Client: A histidine on a helix sits at the centre of the site on my target, an acyltransferase from Lactobacillaceae. My binder is a nanobody.

Target: MINLGTNGPPTKHDINSVLKTVGSKRQIFWINTRVPRHWQNTTNRLISQTAKKHANVHVVNWYRASKGHAGWFASDRVHVDLTGAIHYTHTLAAEIAKDLN

Starting nanobody: QVQLVESGGGLVQAGGSLRLSCTASGYTFSKYDHAWYRQAPGKERELVAAISEGGIASYADSVKGRFTISRDNTKNTVSLQMDSLKPEDTAVYYCNALNIDYDEYSFEMFWGQGTQVTVSS

A model of the two together, with the target as the first chain:
């Protein structure tokens, strides 16, 4: 299962619900975020913490991949433009290739 | 049924150039993103360059300005022009095809067998 983007930090309850529904045998690729919002770091830390606890949860590190690439974002600095969308998709694909070899 | 076949690898001196080519069969080439990955001894496989179905390219920072990815939907090929090669570019290079179905939360990913690129100092 692929989890693309977030609209704000999920609660621990939300995360536990997804993990219960998916189980431990399906792979979850959770894409972290780069947004100019106060909750960015909290959300990214929660994603990383969840991946450490669950072997079937993999972080797709969009935050790191997009560092220094303001040109990949639309004027709102949140949504990707066409160039950013390609980089986003292939950041996800690279993590899939690494973890499902 | 699906095949991705790389060619164009070899030995080249630093500062030189190589052009890799990947010929695909067994799927509708024009509907897939394509990419080149590489893996050096003792290192993880890494994305080098990608090109979308619509022809928009992206590059790893380490190769920007030196490498150019392209696709030819009539010949079912994806190519990687590698200029200003450095010893650090030495690796096995793999062709990749990708289709992500965001509605079904699924993907298809196909790989070639790899071609060796060796850059001597």

Consultant: That is target His90, numbering sequentially along each chain. Binder Asp33, Leu47 and Ala50 surround it, CDR2 meets target Ile86 and His87, and CDR3 covers the helix's largely hydrophobic continuation. All structures and binding effects here are computed, not measured. Each variant makes its substitutions in the incumbent, the best binder so far.

Client: I'm curious whether Ile56→His with Asn96→His leaves the target bound more firmly.

Consultant: Yes, more firmly by prediction, making this the incumbent. In CDR2, Ile56 rests only on target Ile86; histidine keeps that contact, reaches Leu82 and hydrogen-bonds to Thr83. CDR3's His96 just grazes the helix. Binder Tyr37 and Ser58 gain hydrogen bonds to target His90 and His87 respectively, while a salt bridge to target Lys98 disappears. Neither substitution can be credited alone.

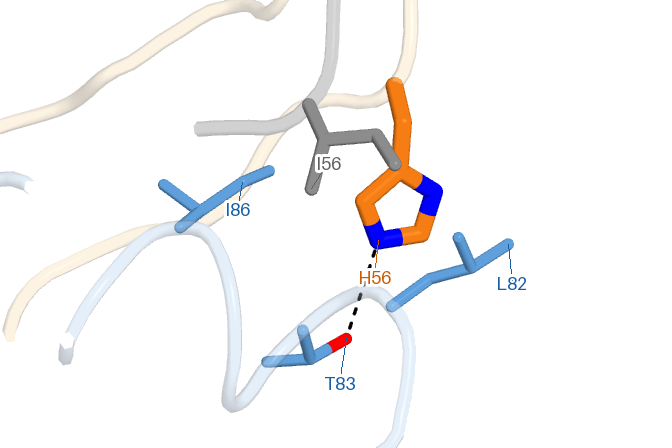
Ile56→His beside target Leu82, Thr83 and Ile86, with the old side chain gray, the new orange and the target blue. Only one of the repeated predictions is pictured each time, with dashes for its possible hydrogen bonds; the text counts only contacts that most of the models share.

Client: Tell me if Tyr102→Val with Met109→Phe compromises binding.

Consultant: Yes, severely, in the prediction. In CDR3, Tyr102 lies against target Met1 and Leu92 and hydrogen-bonds to Thr89, while Met109 covers target Ala93, Ile96 and Ala97. Valine cannot make that bond, and a rigid ring may fit worse than flexible methionine, though no reliable pose emerges to check.

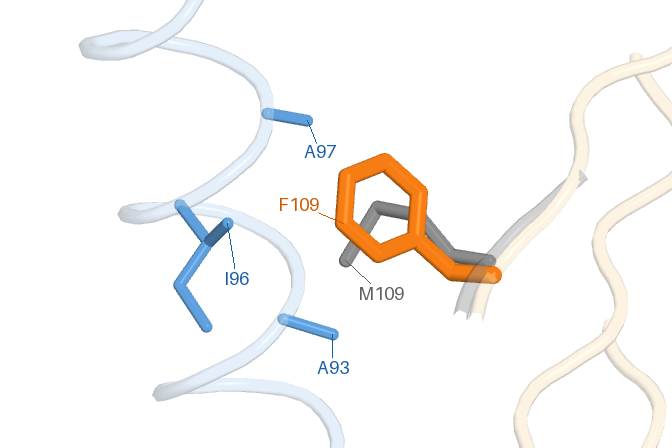
Met109→Phe, overlaid on the incumbent's pose, with target Ala93, Ile96 and Ala97.

Client: What is the expected affinity change for Tyr102→Phe with Phe107→Asn?

Consultant: A large predicted decrease, with no dependable placement. The binder loses the hydroxyl suited to target Thr89 and the CDR3 ring covering target Ile96 and Leu100. Either loss could be responsible.

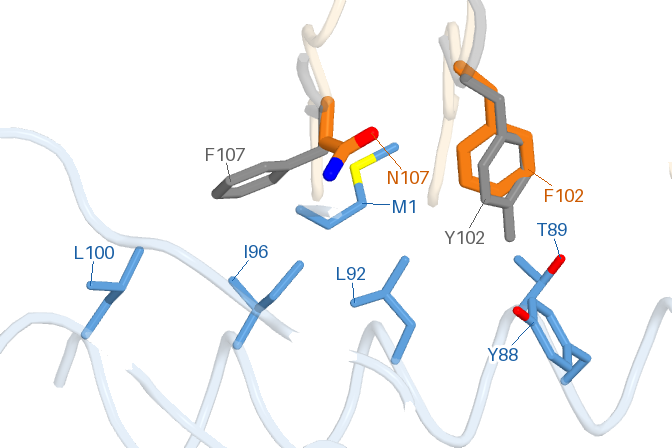
Tyr102→Phe and Phe107→Asn, overlaid on the incumbent's pose, with target Thr89, Ile96 and Leu100.

Client: What is the expected binding outcome of Ser58→Tyr with Tyr59→Ser?

Consultant: Probably much diminished binding; the model cannot settle on a pose. In CDR2, Ser58 nestles against target Ile86 and His87, where tyrosine may be too large. Binder Tyr59 only skims target His87.

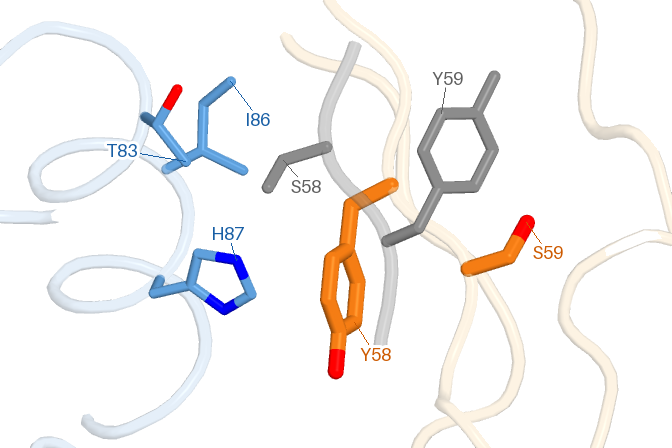
Ser58→Tyr and Tyr59→Ser near target Thr83, Ile86 and His87.

Client: Is this binder improved by Ser52→Asp with Tyr105→Leu?

Consultant: It appears not; predicted binding worsens. CDR2's Ser52 leans on target Ile86, which aspartate scarcely reaches, perhaps because charge suits that hydrocarbon poorly. In CDR3, leucine retains tyrosine's contact with target Met1, but may still share the blame.

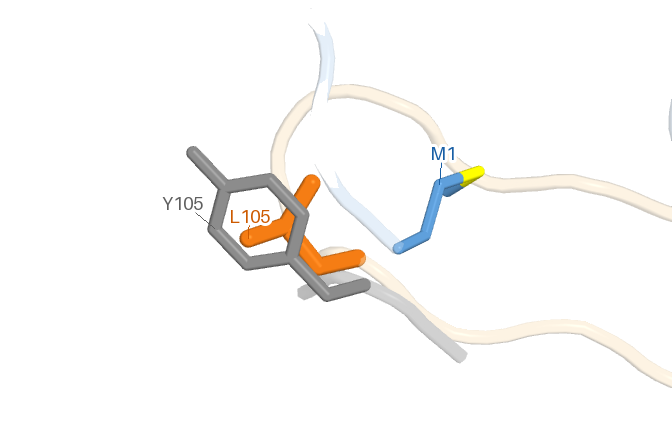
Tyr105→Leu beside target Met1.

Client: I'd appreciate your insight: does Ala35→Ser with Ile100→Val hold the target more firmly than the incumbent does?

Consultant: No, less firmly, as modelled. CDR1 position 35 hardly meets target His90 either way. In CDR3, valine keeps target Thr89 and Leu92 and adds Met1, but binder Phe107 loses target Leu100, which may explain the cost.

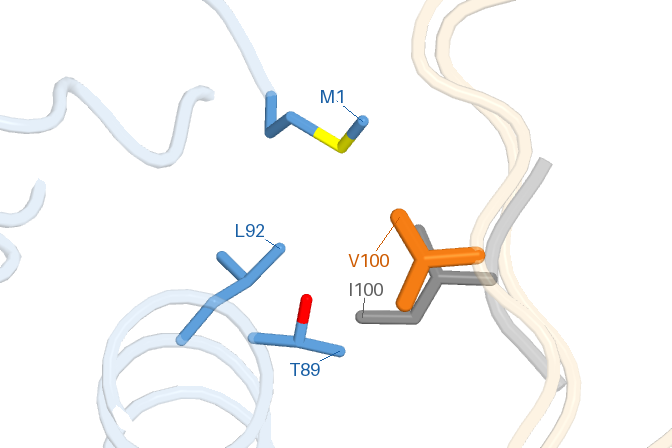
Ile100→Val beside target Met1, Thr89 and Leu92.

Client: Tell me if His56→Asp with Tyr102→Met compromises binding.

Consultant: Yes, predicted binding suffers greatly, and the pose is uncertain. Aspartate would put a charge beside nonpolar target Leu82 and Ile86, and methionine lacks tyrosine's hydroxyl for target Thr89.

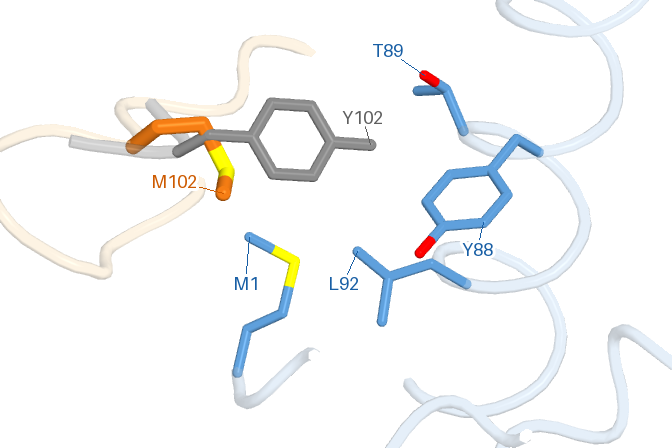
Tyr102→Met near target Met1, Tyr88, Thr89 and Leu92.

Client: What affinity change is expected for Leu98→His with Tyr102→Gly?

Consultant: A steep computed decrease, without a trustworthy structure. CDR3's Leu98 sits on target Thr89 and Ala93, where polar histidine may fit badly. Glycine, meanwhile, removes the whole side chain that spans target Met1, Thr89 and Leu92.

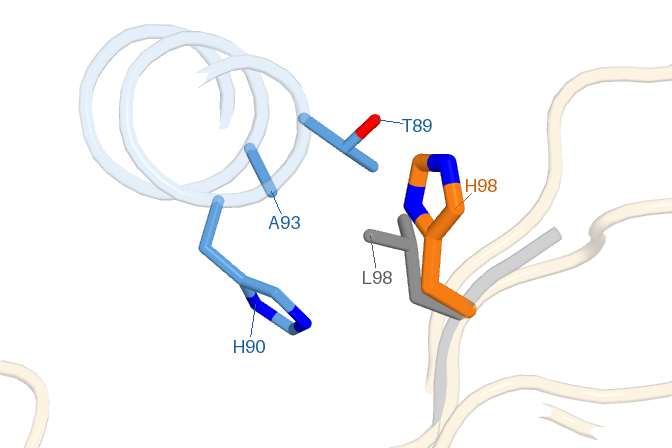
Leu98→His, overlaid on the incumbent's pose, with target Thr89, His90 and Ala93.

Client: What binding outcome is expected from Ile100→Leu with Tyr102→Val?

Consultant: Probably far weaker binding, with no convincing complex predicted. Both original side chains press on target Thr89 and Leu92, so moving one's branch point and shortening the other may undo their shared patch.

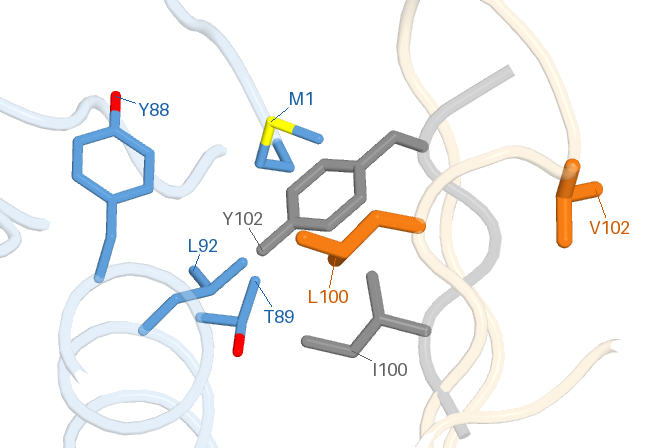
Ile100→Leu and Tyr102→Val near target Met1, Thr89 and Leu92.

Client: Is the binder improved by His56→Tyr with Ser58→Asp?

Consultant: It appears not; computed binding worsens sharply, leaving the pose unresolved. The incumbent's pair hydrogen-bonds to target Thr83 and His87. A longer ring and a new charge may disrupt that arrangement around target Ile86.

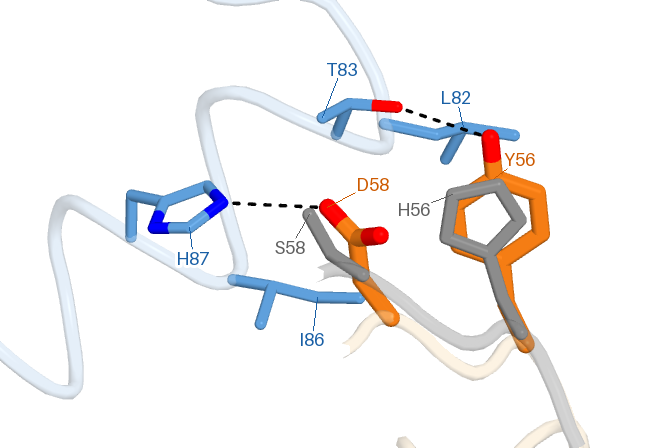
His56→Tyr and Ser58→Asp near target Thr83, Ile86 and His87.

Client: I'm curious whether Ser58→Tyr with Tyr59→Phe grips the target more firmly.

Consultant: No, far less firmly by prediction, and in no clear orientation. Binder position 59 keeps its ring this time, so suspicion falls on replacing the small serine bonded to target His87.

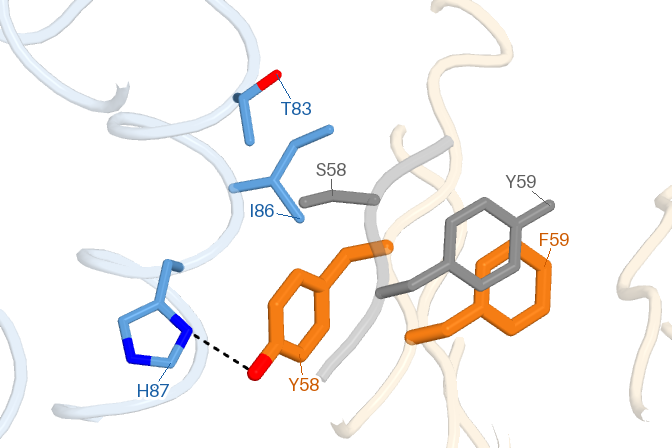
Ser58→Tyr and Tyr59→Phe near target Thr83, Ile86 and His87.

Client: Tell me if Tyr59→Ser alone compromises binding.

Consultant: It doesn't; it strengthens predicted binding and joins the incumbent. Both side chains merely brush target His87, so contacts don't explain the gain. The result does implicate Ser58→Tyr in their earlier pairing.

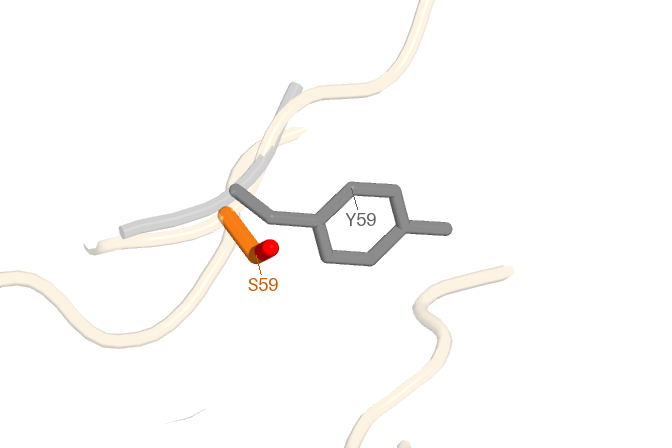
Tyr59→Ser, with no target residue close enough to draw.

Client: What is the expected affinity change for Tyr102→Ser with Met109→Ile?

Consultant: A large modelled decrease, with no secure placement. The incumbent's Tyr102 now touches target Tyr88 too, and serine is probably too short to replace it. Branched isoleucine may also follow target Ala93, Ile96 and Ala97 less closely than methionine.

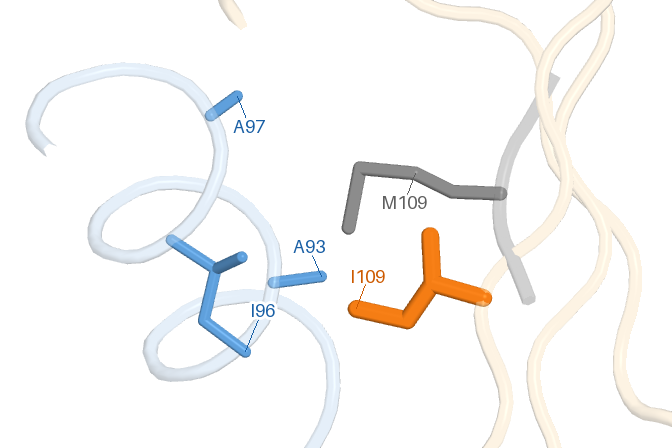
Met109→Ile near target Ala93, Ile96 and Ala97.

Client: What is the expected outcome of Ile100→Pro with Tyr102→Gly?

Consultant: Probably greatly diminished binding; no reliable complex is predicted. Two side chains covering target Met1 and Leu92 are lost, and rigid proline near flexible glycine could reshape CDR3.

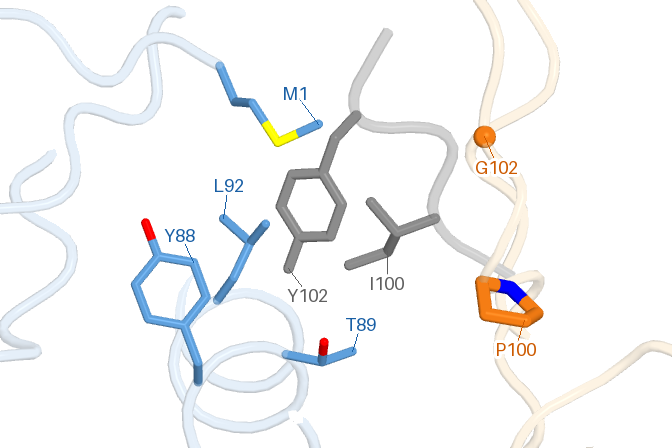
Ile100→Pro and Tyr102→Gly, overlaid on the incumbent's pose, with target Met1, Thr89 and Leu92.

Client: Is the binder improved by Ala50→Leu?

Consultant: It appears not; predicted binding is far worse, and this substitution alone is responsible. The CDR2 alanine's methyl sits directly against target His90. Leucine probably overcrowds that spot, although its pose is too uncertain to confirm a clash.

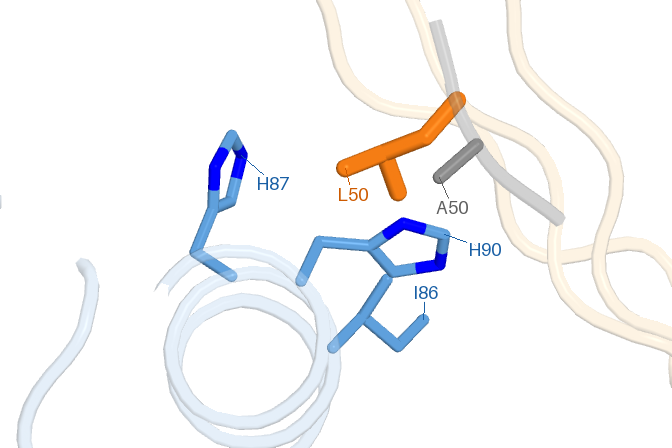
Ala50→Leu near target Ile86, His87 and His90.

Client: I'd value your view on whether Ser58→Gln with Ser59→Gln holds the target more firmly.

Consultant: No, much less firmly in the model, with no settled pose. Glutamine can hydrogen-bond, but may be too long for Ser58's place against target Ile86 and His87. The favorable binder Ser59 is lost as well.

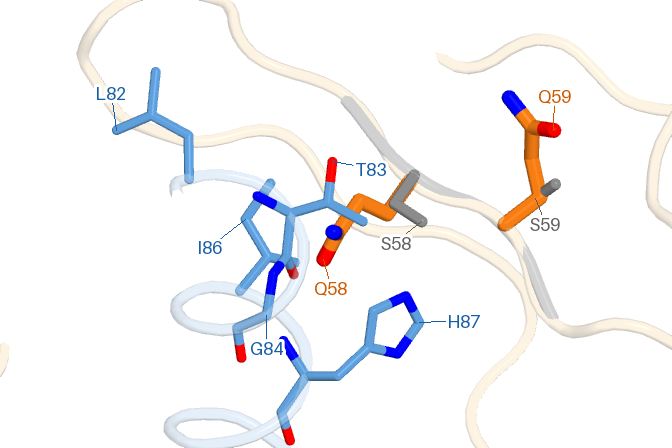
Ser58→Gln and Ser59→Gln, overlaid on the incumbent's pose, with target Thr83, Ile86 and His87.

Client: Tell me if Tyr102→Glu compromises binding.

Consultant: Yes, predicted binding is compromised. Glutamate only grazes target Met1, giving up Tyr88, Leu92 and the Thr89 hydrogen bond. Binder Ile100 and Tyr105 also lose target Leu92 and Met1 respectively, suggesting that the tyrosine organizes its neighbours. A new bond from binder His56 to target Thr83's backbone doesn't compensate.

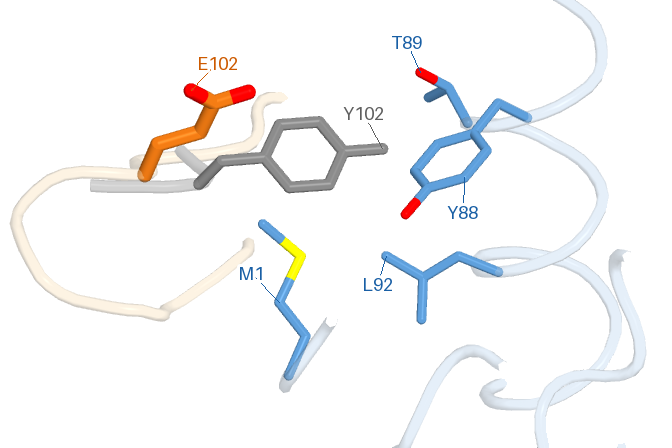
Tyr102→Glu near target Met1, Tyr88, Thr89 and Leu92.

Client: What affinity change is expected for Ile100→Leu with Phe107→Leu?

Consultant: A predicted decrease. Ile100 covers target Met1, Thr89 and Leu92, and Phe107 covers target Ile96 and Leu100; the leucines only skim Thr89 and Ile96. Binder Tyr102 also loses its hydrogen bond and much of its packing. Shape seems to matter beyond hydrophobicity.

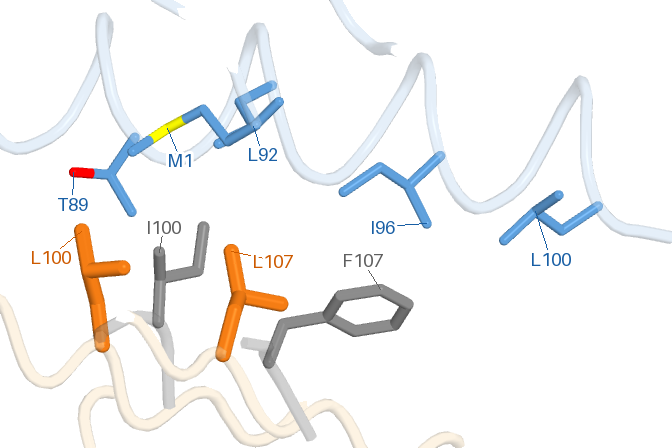
Ile100→Leu and Phe107→Leu near target Thr89, Leu92, Ile96 and Leu100.

Client: What is the expected binding outcome of Glu53→Ser with Asn99→Lys?

Consultant: Probably improved binding, by prediction, so this becomes the incumbent. Neither position, in CDR2 and CDR3 respectively, steadily touches the target before or after, so contacts offer no explanation. A more positive net charge or altered loop preferences might contribute.

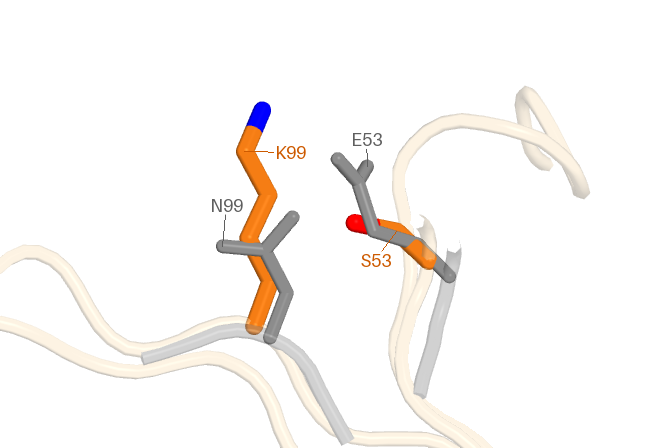
Glu53→Ser and Asn99→Lys, with no target residue close enough to draw.

Client: Which design is best overall?

Consultant: The one carrying Glu53→Ser, Ile56→His, Tyr59→Ser, Asn96→His and Asn99→Lys. Its predicted binding is far better than the starting nanobody's, with moderate confidence in the interface.

Final nanobody: QVQLVESGGGLVQAGGSLRLSCTASGYTFSKYDHAWYRQAPGKERELVAAISSGGHASSADSVKGRFTISRDNTKNTVSLQMDSLKPEDTAVYYCHALKIDYDEYSFEMFWGQGTQVTVSS

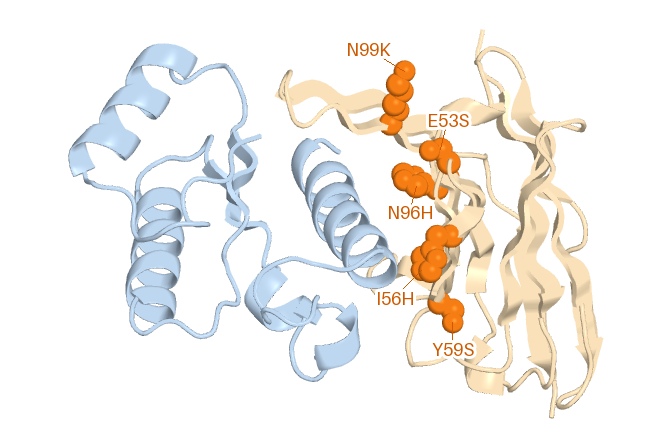
The final complex, target pale blue and binder pale orange, with side chains that differ from the start as orange spheres.

Client: What does this target want from a binder?

Consultant: The predictions favor small binder residues at the target's histidines: Ala50 against His90, and Ser58 hydrogen-bonding to His87. Binder Tyr37 and Leu47 also engage target His90, while binder His56 combines ring packing with a bond to target Thr83. Serine is preferred to tyrosine at binder position 59.

Further along the helix, they favor binder Tyr102, offering both an aromatic ring and a bond to target Thr89, amid hydrophobic binder Leu98, Ile100, Phe107 and Met109, though evidence for those four comes only from paired substitutions. They disfavor bulk at binder positions 50 and 58, replacing Tyr102, and, more tentatively, acidic side chains beside target Ile86.